# Tuning an antibody Fv against a bacterial ATP-binding protein

Target, a bacterial ATP-binding protein (possibly one domain of it): MSVEVKIGIDNNPRELAVNATAAIDDVQAKVAAALDGTDAVLELVDEKGSQVLVPSSKIAYVEIGSAETRRVGFGA

Starting heavy chain (HC) and light chain (LC), each numbered sequentially: VH: EVQLVQSGAEVKKPGASVKVSCKASGYTFSNGVIHWVRQAPGQGLEWIGGIVIMFDSPIYRRKFQGRVTMTADTSTSTVYMELSSLRSEDTAVYYCARFFQGRLDYWGQGTLVTVSS VL: DVQVTQSPSSLSASVGDRVTITCRSSQSLQTPFGINYLSWYLHKPGKAPQLLIYEASTRASGVPDRFSGSGSGTDFTLTISSLQPEDFATYYCMQSYKGPFTFGQGTKVEIK

The two are predicted to dock like this:
């Protein structure tokens, strides 16, 4: 299961997208620590095991999507 | 333009609680981070903690852990800081400030909290 | 916890003087990306603090050119090239490299 994380970076027109292999609560904790300044660098590990590092001071915004199992139901 | 407007001055007795509000405007509140800083008379600035609004995720300086609570109400774009078990040394001007990319770029006007018997 | 120490605690100066204030951190505030998480604030009694400099050397929007910041790692400097009447205030550095955030003790700049 993965969590899609979209990161807006200062002076970069392209949005960084990462499919992180952690639980959504763990991803939220890492993002919160970067945004509140507790951590100077946001670190995520993607589905391929690659480490993605973003300086917290260059993060313009973060969007955390639902898990890949966002499933169709009758209302989907 | 970004503005942070705080609630008015408070006078409290030792052992009471105080809840200070900070209303934000001029930016997308739910994406924001608010920190709280105080200044006691004759002292410098002291960081208290902060909250990531989107996640309702606070962090507190250890000194205040157990006595401080930070909450946000996205419907009114307002952050609250509540400090309990007040002591005379908690007398200070309390500021909210927007934290963005390693800095406190916009500050509220300050709220004087006086704790006296 | 990361400690930051300012020097001097106070100083007296005249309009037009060059003023230098230093801030020293107990550990490096520089990321592997070369970004220094050190900011400077101006504070006058009865007013909210005002951001002057962030990332050690970047002037905040609307801050006059006479304010400049320099330094990296553990040693940082705020310089006011030509002191103006409105610059008499207390100045603070703050590290935001690692929580909990800490301020220097402040430097009061007074009129001579």
């Amino acid at each position: 299961m993965s969590v899609e994380v979209k990161i807006g970076i200062d002076n970069n027109p392209r949005e960084l997208a990462v499919n992180a292999t952690a639980a959504i609560d763990d991803v939220q904790a890492k993002v919160a620590a970067a945004l509140d300044g507790t951590d100077a660098v946001l670190e995520l590990v993607d589905e391929k095991g690659s480490q993605v590092l973003v300086p917290s001071s260059k993060i313009a915004y973060v969007e955390i999507g639902s898990a890949e199992t966002r499933r169709v139901g009758f209302g989907a | 333009e970004v503005q942070l407007v705080q609630s008015g001055a408070e006078v409290k007795k030792p052992g009471a609680s105080v809840k200070v509000s900070c209303k934000a405007s001029g930016y997308t509140f739910s994406n924001g981070v608010i920190h709280w800083v105080r200044q006691a008379p004759g002292q410098g600035l002291e960081w208290i903690g902060g909250i990531v609004i989107m996640f309702d995720s606070p962090i507190y300086r250890r000194k205040f852990q157990g006595r401080v609570t930070m909450t946000a109400d996205t419907s009114t774009s307002t952050v609250y800081m509540e400090l309990s078990s007040l002591r005379s040394e908690d007398t200070a001007v309390y500021y909210c400030a927007r934290f963005f990319q390693g800095r406190l770029d916009y500050w509220g006007q300050g709220t004087l909290v006086t704790v006296s018997s | 916890d990361v400690q930051v120490t300012q020097s001097p605690s106070s100083l007296s100066a005249s309009v037009g003087d060059r003023v230098t204030i230093t801030c020293r951190s107990s550990q490096s505030l520089q990321t592997p990306f070369g970004i220094n998480y050190l900011s400077w604030y101006l504070h006058k009694p009865g007013k909210a603090p005002q951001l002057l400099i962030y990332e050690a050397s970047t002037r905040a929007s609307g801050v006059p050119d006479r304010f400049s910041g320099s330094g990296s790692g553990t040693d940082f400097t705020l310089t006011i090239s030509s002191l103006q009447p409105e610059d008499f205030a207390t100045y603070y550095c703050m590290q935001s490299y690692k929580g909990p955030f800490t301020f220097g003790q402040g430097t009061k700049v007074e009129i001579k």

Every structure and binding outcome described here is a computed prediction, not a measurement.

## Around target Ser57 and Lys58

HC Gln101Ile is predicted to be strongly deleterious relative to the starting design, which is the running best until a candidate improves on it. In CDR-H3, the glutamine rests on target Ser57 and hydrogen-bonds to target Asp10 and the backbone of Ser57 and Ile59. Isoleucine's side chain cannot form these bonds, a likely reason why the candidate has no reliable modelled pose.

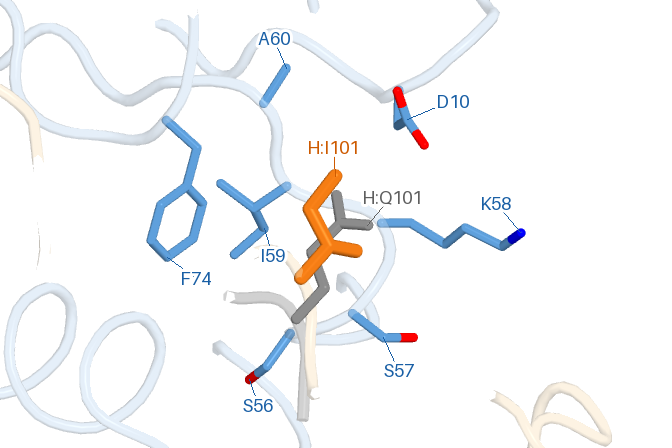
HC Gln101Ile, with the old side chain in gray, the new one in orange and target residues, including Asp10, Ser57 and Ile59, in blue. In every panel, a dashed line is a polar contact in that particular model; the description keeps to bonds found in a majority of the models.

LC Glu55Tyr is predicted to diminish binding sharply. This CDR-L2 glutamate forms a salt bridge with target Lys58, whereas the tyrosine candidate cannot be placed with confidence. Losing the negative charge, adding a bulky ring, or both could be responsible.

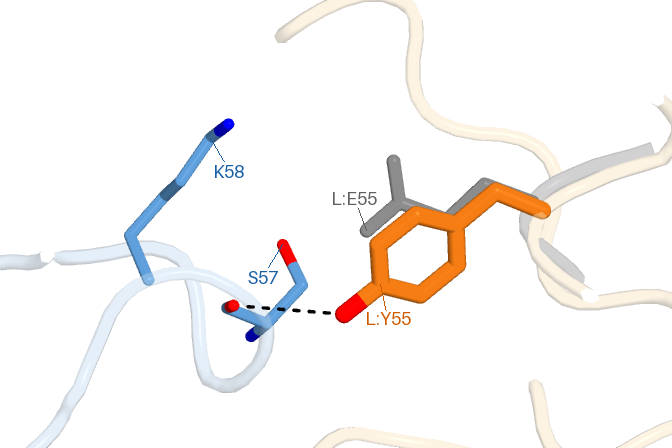
LC Glu55Tyr beside target Ser57 and Lys58.

## The heavy chain along the target helix

For HC Phe55His, the predicted effect is strongly negative. The CDR-H2 phenylalanine lies against target Gln28, Val31 and Ala32 in a helix and Ile64 in a strand. Histidine yields no dependable pose, plausibly because its smaller, polar ring suits this largely hydrophobic patch poorly.

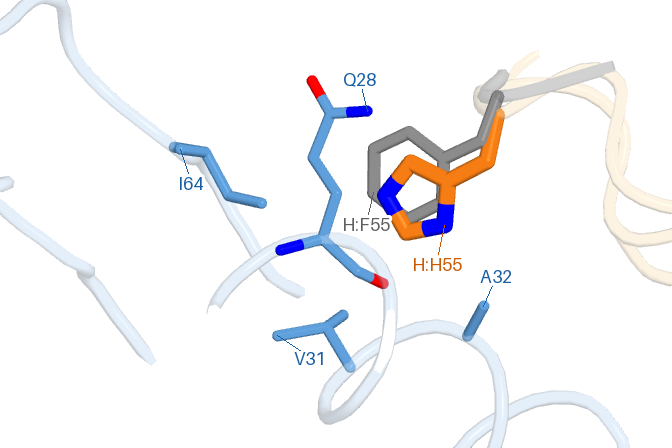
HC Phe55His laid onto the earlier design's pose, with target Gln28, Val31, Ala32 and Ile64.

HC Val52Asn, also in CDR-H2, is predicted to be neutral and is not kept. Valine contacts target Ala32, Leu35 and Asp36, while asparagine only grazes the first two. HC Val33 also loses target Leu35, but LC Thr31 gains target Val41, which may offset these losses.

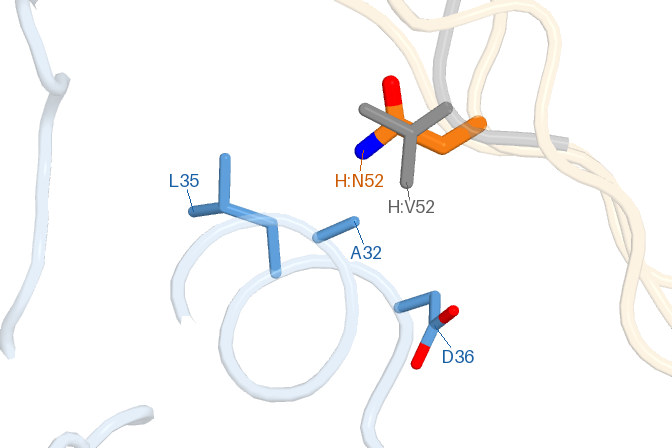
HC Val52Asn with target Ala32, Leu35 and Asp36.

HC Phe99Trp leaves predicted binding about the same, so phenylalanine stays. Both rings reach from CDR-H3 to target Asp36 and Gly37, and tryptophan adds a hydrogen bond to the target's Leu35 backbone. That gain may be cancelled elsewhere: LC Ile35 loses contact with target Lys58, and LC Tyr37 loses its bond to the target's Ser56 backbone.

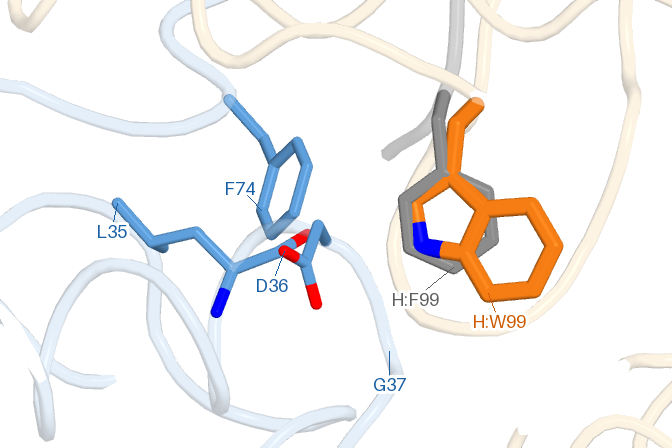
HC Phe99Trp near target Leu35, Asp36 and Gly37.

## The target's strands, loops and neighboring helices

LC Phe33Ile is predicted to be highly deleterious. In CDR-L1, phenylalanine covers a hydrophobic patch formed by target Val41, Leu53 and Pro55. Isoleucine gives no trustworthy pose despite being nonpolar, suggesting that the ring's reach and flat shape matter.

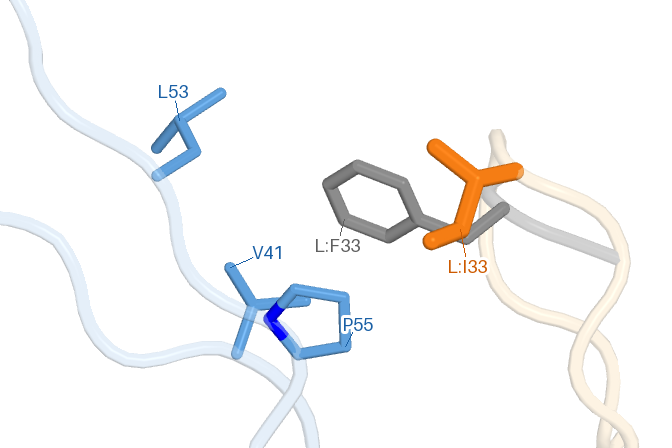
LC Phe33Ile with target Val41, Leu53 and Pro55.

The predicted effect of LC Tyr97Trp is negative. This CDR-L3 tyrosine sits against Ala40 in a target loop. With tryptophan the complex is uncertain, perhaps because the larger ring is hard to accommodate.

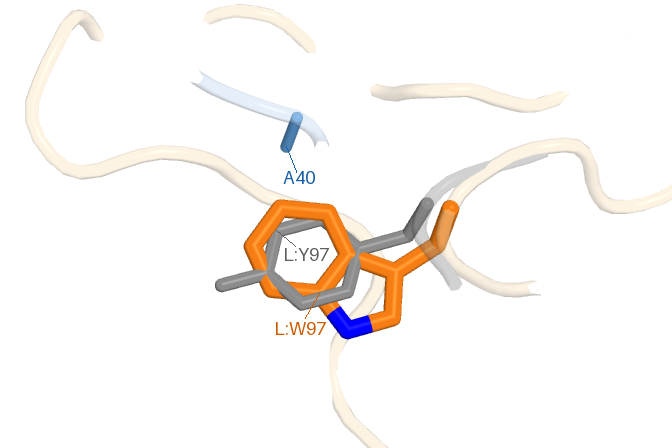
LC Tyr97Trp beside target Ala40.

HC Val52Leu is predicted to be neutral and is not carried forward. Leucine keeps target Ala32 and Leu35 but trades Asp36 for Val72. LC Thr31 and LC Phe33 gain target Val41 and Val54, respectively, while HC Val33 and HC Phe55 lose target Leu35 and Val31. Together with the asparagine result, this suggests a tolerant position where contacts shift without net benefit.

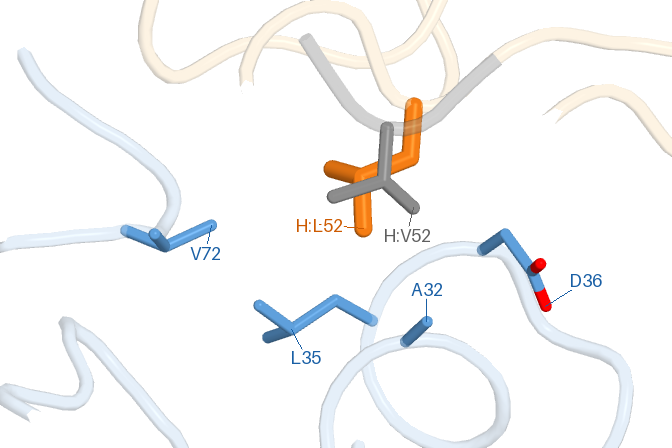
HC Val52Leu with target Ala32, Leu35, Asp36 and Val72.

LC Tyr97Leu has little predicted effect, and the running best stands. Leucine only brushes target Gly37, Thr38 and Ala40, where tyrosine rests on Ala40. The ring thus seems dispensable, which fits excess bulk as the trouble with tryptophan.

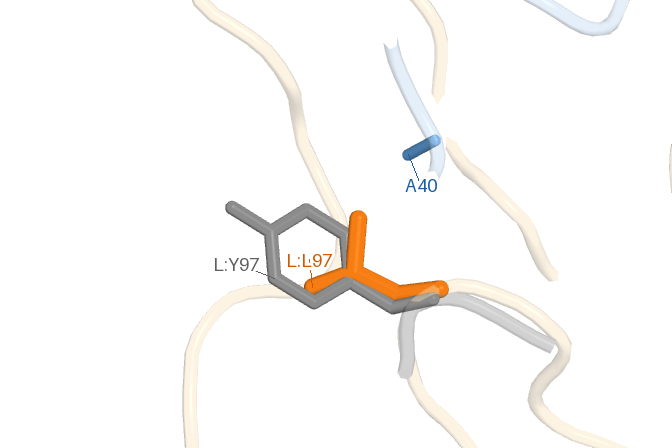
LC Tyr97Leu beside target Ala40.

HC Phe99Gly is predicted to diminish binding greatly. It removes the ring that meets target Asp36 and Gly37, and no reliable pose emerges. Since tryptophan is tolerated, this position probably needs bulk, though glycine may also make CDR-H3 too flexible.

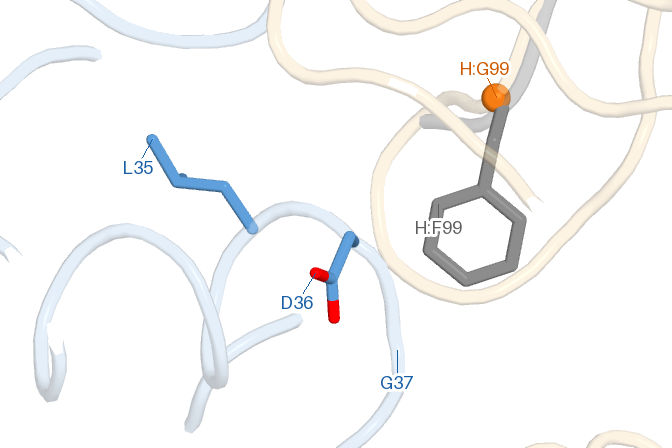
HC Phe99Gly near target Leu35, Asp36 and Gly37.

LC Phe33Tyr is predicted to be deleterious. It retains the ring that covers target Val41, Leu53 and Pro55, which may be why it fares less badly than isoleucine. Its pose is still uncertain, and the added hydroxyl may be costly to bury on this nonpolar patch.

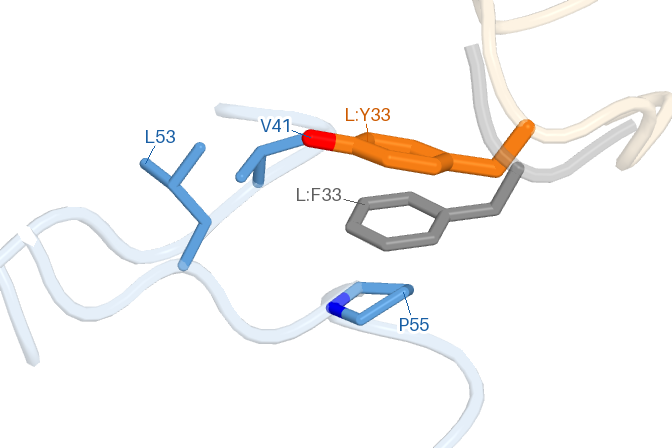
LC Phe33Tyr with target Val41, Leu53 and Pro55.

For HC Gln101Val, the predicted effect is severely negative. Valine's side chain cannot replace glutamine's hydrogen bonds to target Asp10, Ser57 and Ile59, and its placement is unresolved. As with isoleucine, a branched hydrocarbon seems ill suited to this polar site.

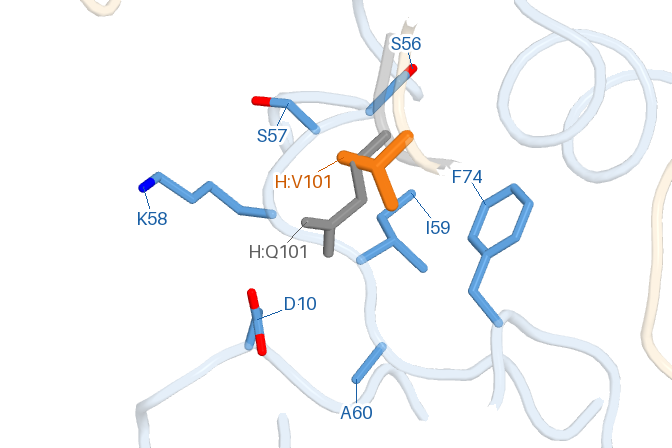
HC Gln101Val near target Asp10, Ser57 and Ile59.

HC Val33Ile is predicted to diminish binding. The CDR-H1 valine nestles against target Leu35 and Asp36, while isoleucine yields no convincing complex. The space may be too tight for even one more carbon.

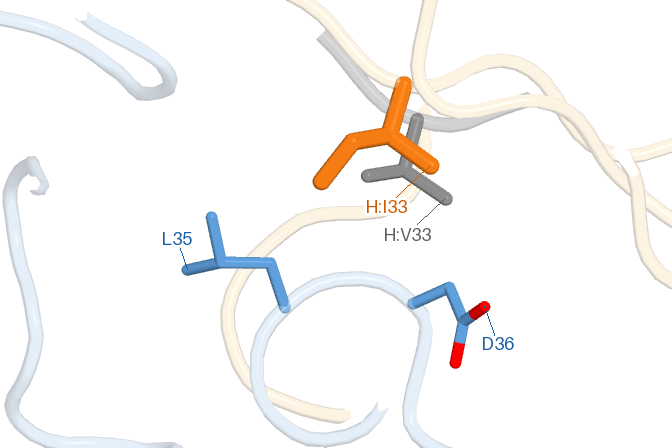
HC Val33Ile beside target Leu35 and Asp36.

## CDR-L1 and the CDR3 loops

LC Tyr37Asn is predicted to be beneficial, and this candidate becomes the running best. The CDR-L1 tyrosine lies against target Ala40 and Ser57, hydrogen-bonding to the Ser57 side chain and the backbone of Ala40, Ser56 and Ser57. Asparagine scarcely reaches Ala40 and Ser57, and HC Gln101 also loses its bond to the target's Ser57 backbone. In return, LC Thr31 gains target Val41 and LC Phe33 gains target Val54. A smaller residue may let the loop settle onto these strands, but the contacts alone do not explain the improvement.

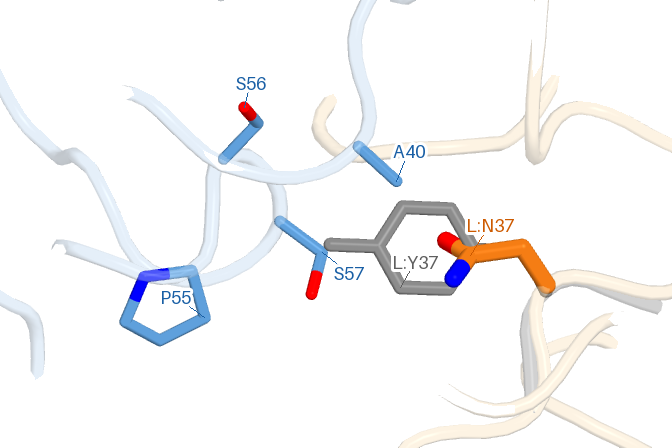
LC Tyr37Asn with target Ala40, Pro55, Ser56 and Ser57.

HC Phe100Leu, added to the design carrying LC Tyr37Asn, is predicted to be neutral and is not retained. The CDR-H3 phenylalanine has no consistent target contact, whereas leucine meets target Phe74. That residue lies near the end of the target chain, where a contact may be worth little.

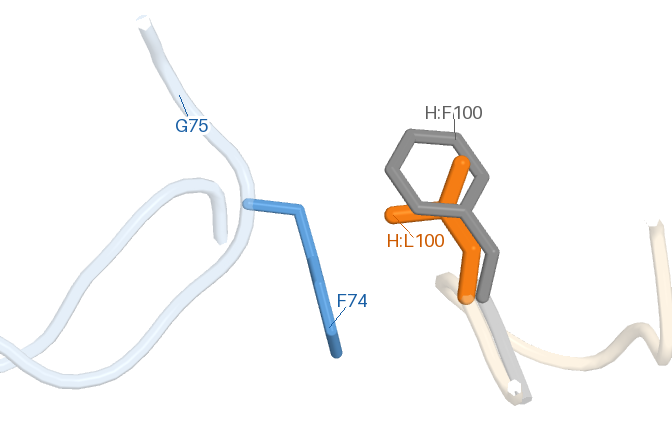
HC Phe100Leu near target Phe74 and Gly75.

LC Phe101Leu is predicted to boost binding greatly, and it joins LC Tyr37Asn in the running best. Both the old and new CDR-L3 residues contact target Gly37, and LC Thr31 now also reaches target Ala40. Leucine may allow a closer fit to this target loop, although so modest a change in contacts does not account for the size of the effect.

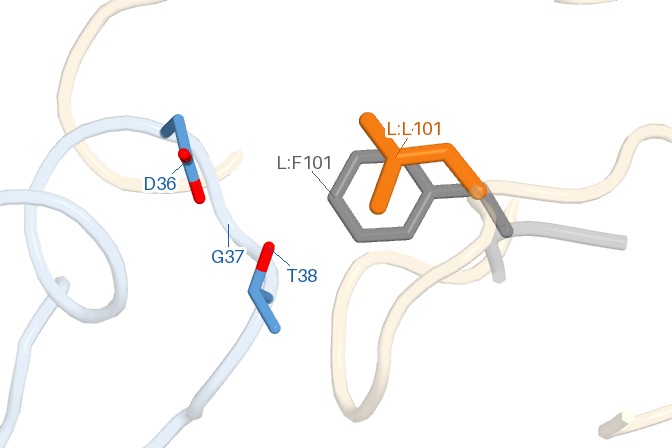
LC Phe101Leu with target Asp36, Gly37 and Thr38.

## The whole interface

The best design overall is LC Tyr37Asn + LC Phe101Leu. Its interface is modelled with confidence, and the predicted effect relative to the start is strongly positive.

Its sequences are: VH: EVQLVQSGAEVKKPGASVKVSCKASGYTFSNGVIHWVRQAPGQGLEWIGGIVIMFDSPIYRRKFQGRVTMTADTSTSTVYMELSSLRSEDTAVYYCARFFQGRLDYWGQGTLVTVSS VL: DVQVTQSPSSLSASVGDRVTITCRSSQSLQTPFGINNLSWYLHKPGKAPQLLIYEASTRASGVPDRFSGSGSGTDFTLTISSLQPEDFATYYCMQSYKGPLTFGQGTKVEIK

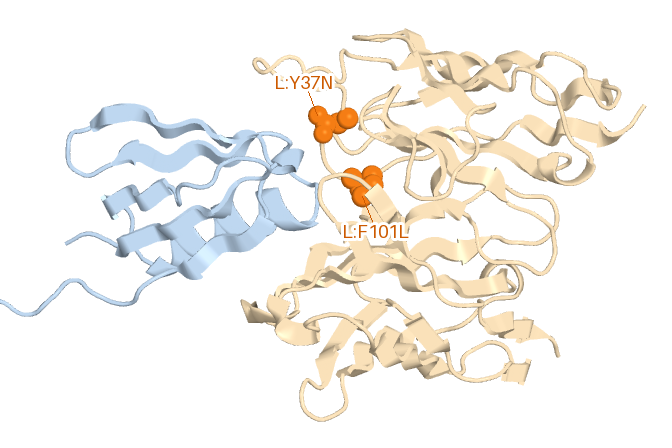
The whole final complex, with the target in pale blue, the binder in pale orange and the LC Tyr37Asn + LC Phe101Leu side chains as orange spheres.

The predictions favor a phenylalanine on each of two hydrophobic patches: HC Phe55 on target Val31, Ala32 and Ile64, and LC Phe33 on target Val41, Leu53, Val54 and Pro55. Around target Leu35 to Gly37, they favor a large aromatic at HC 99 and a compact valine at HC 33. They also favor specific polar partners, with HC Gln101 bonding to target Asp10 and the Ile59 backbone, and acidic LC Glu55 pairing with target Lys58 and bonding to Ser57.

The final model also has hydrogen bonds from HC His35 to the target's Asp36 backbone, and from the backbones of LC Tyr97 and LC Gly99 to those of target Ala40 and Thr38. No candidate isolates their value.

Smaller side chains are favored at two positions, asparagine at LC 37 and leucine at LC 101, the latter tested only in the presence of the former. HC 52, HC 100 and LC 97 accept leucine without predicted gain. The predictions argue against branched hydrophobic residues at HC 101, tyrosine at LC 55, histidine at HC 55, isoleucine or tyrosine at LC 33, glycine at HC 99, and extra bulk at HC 33 or LC 97.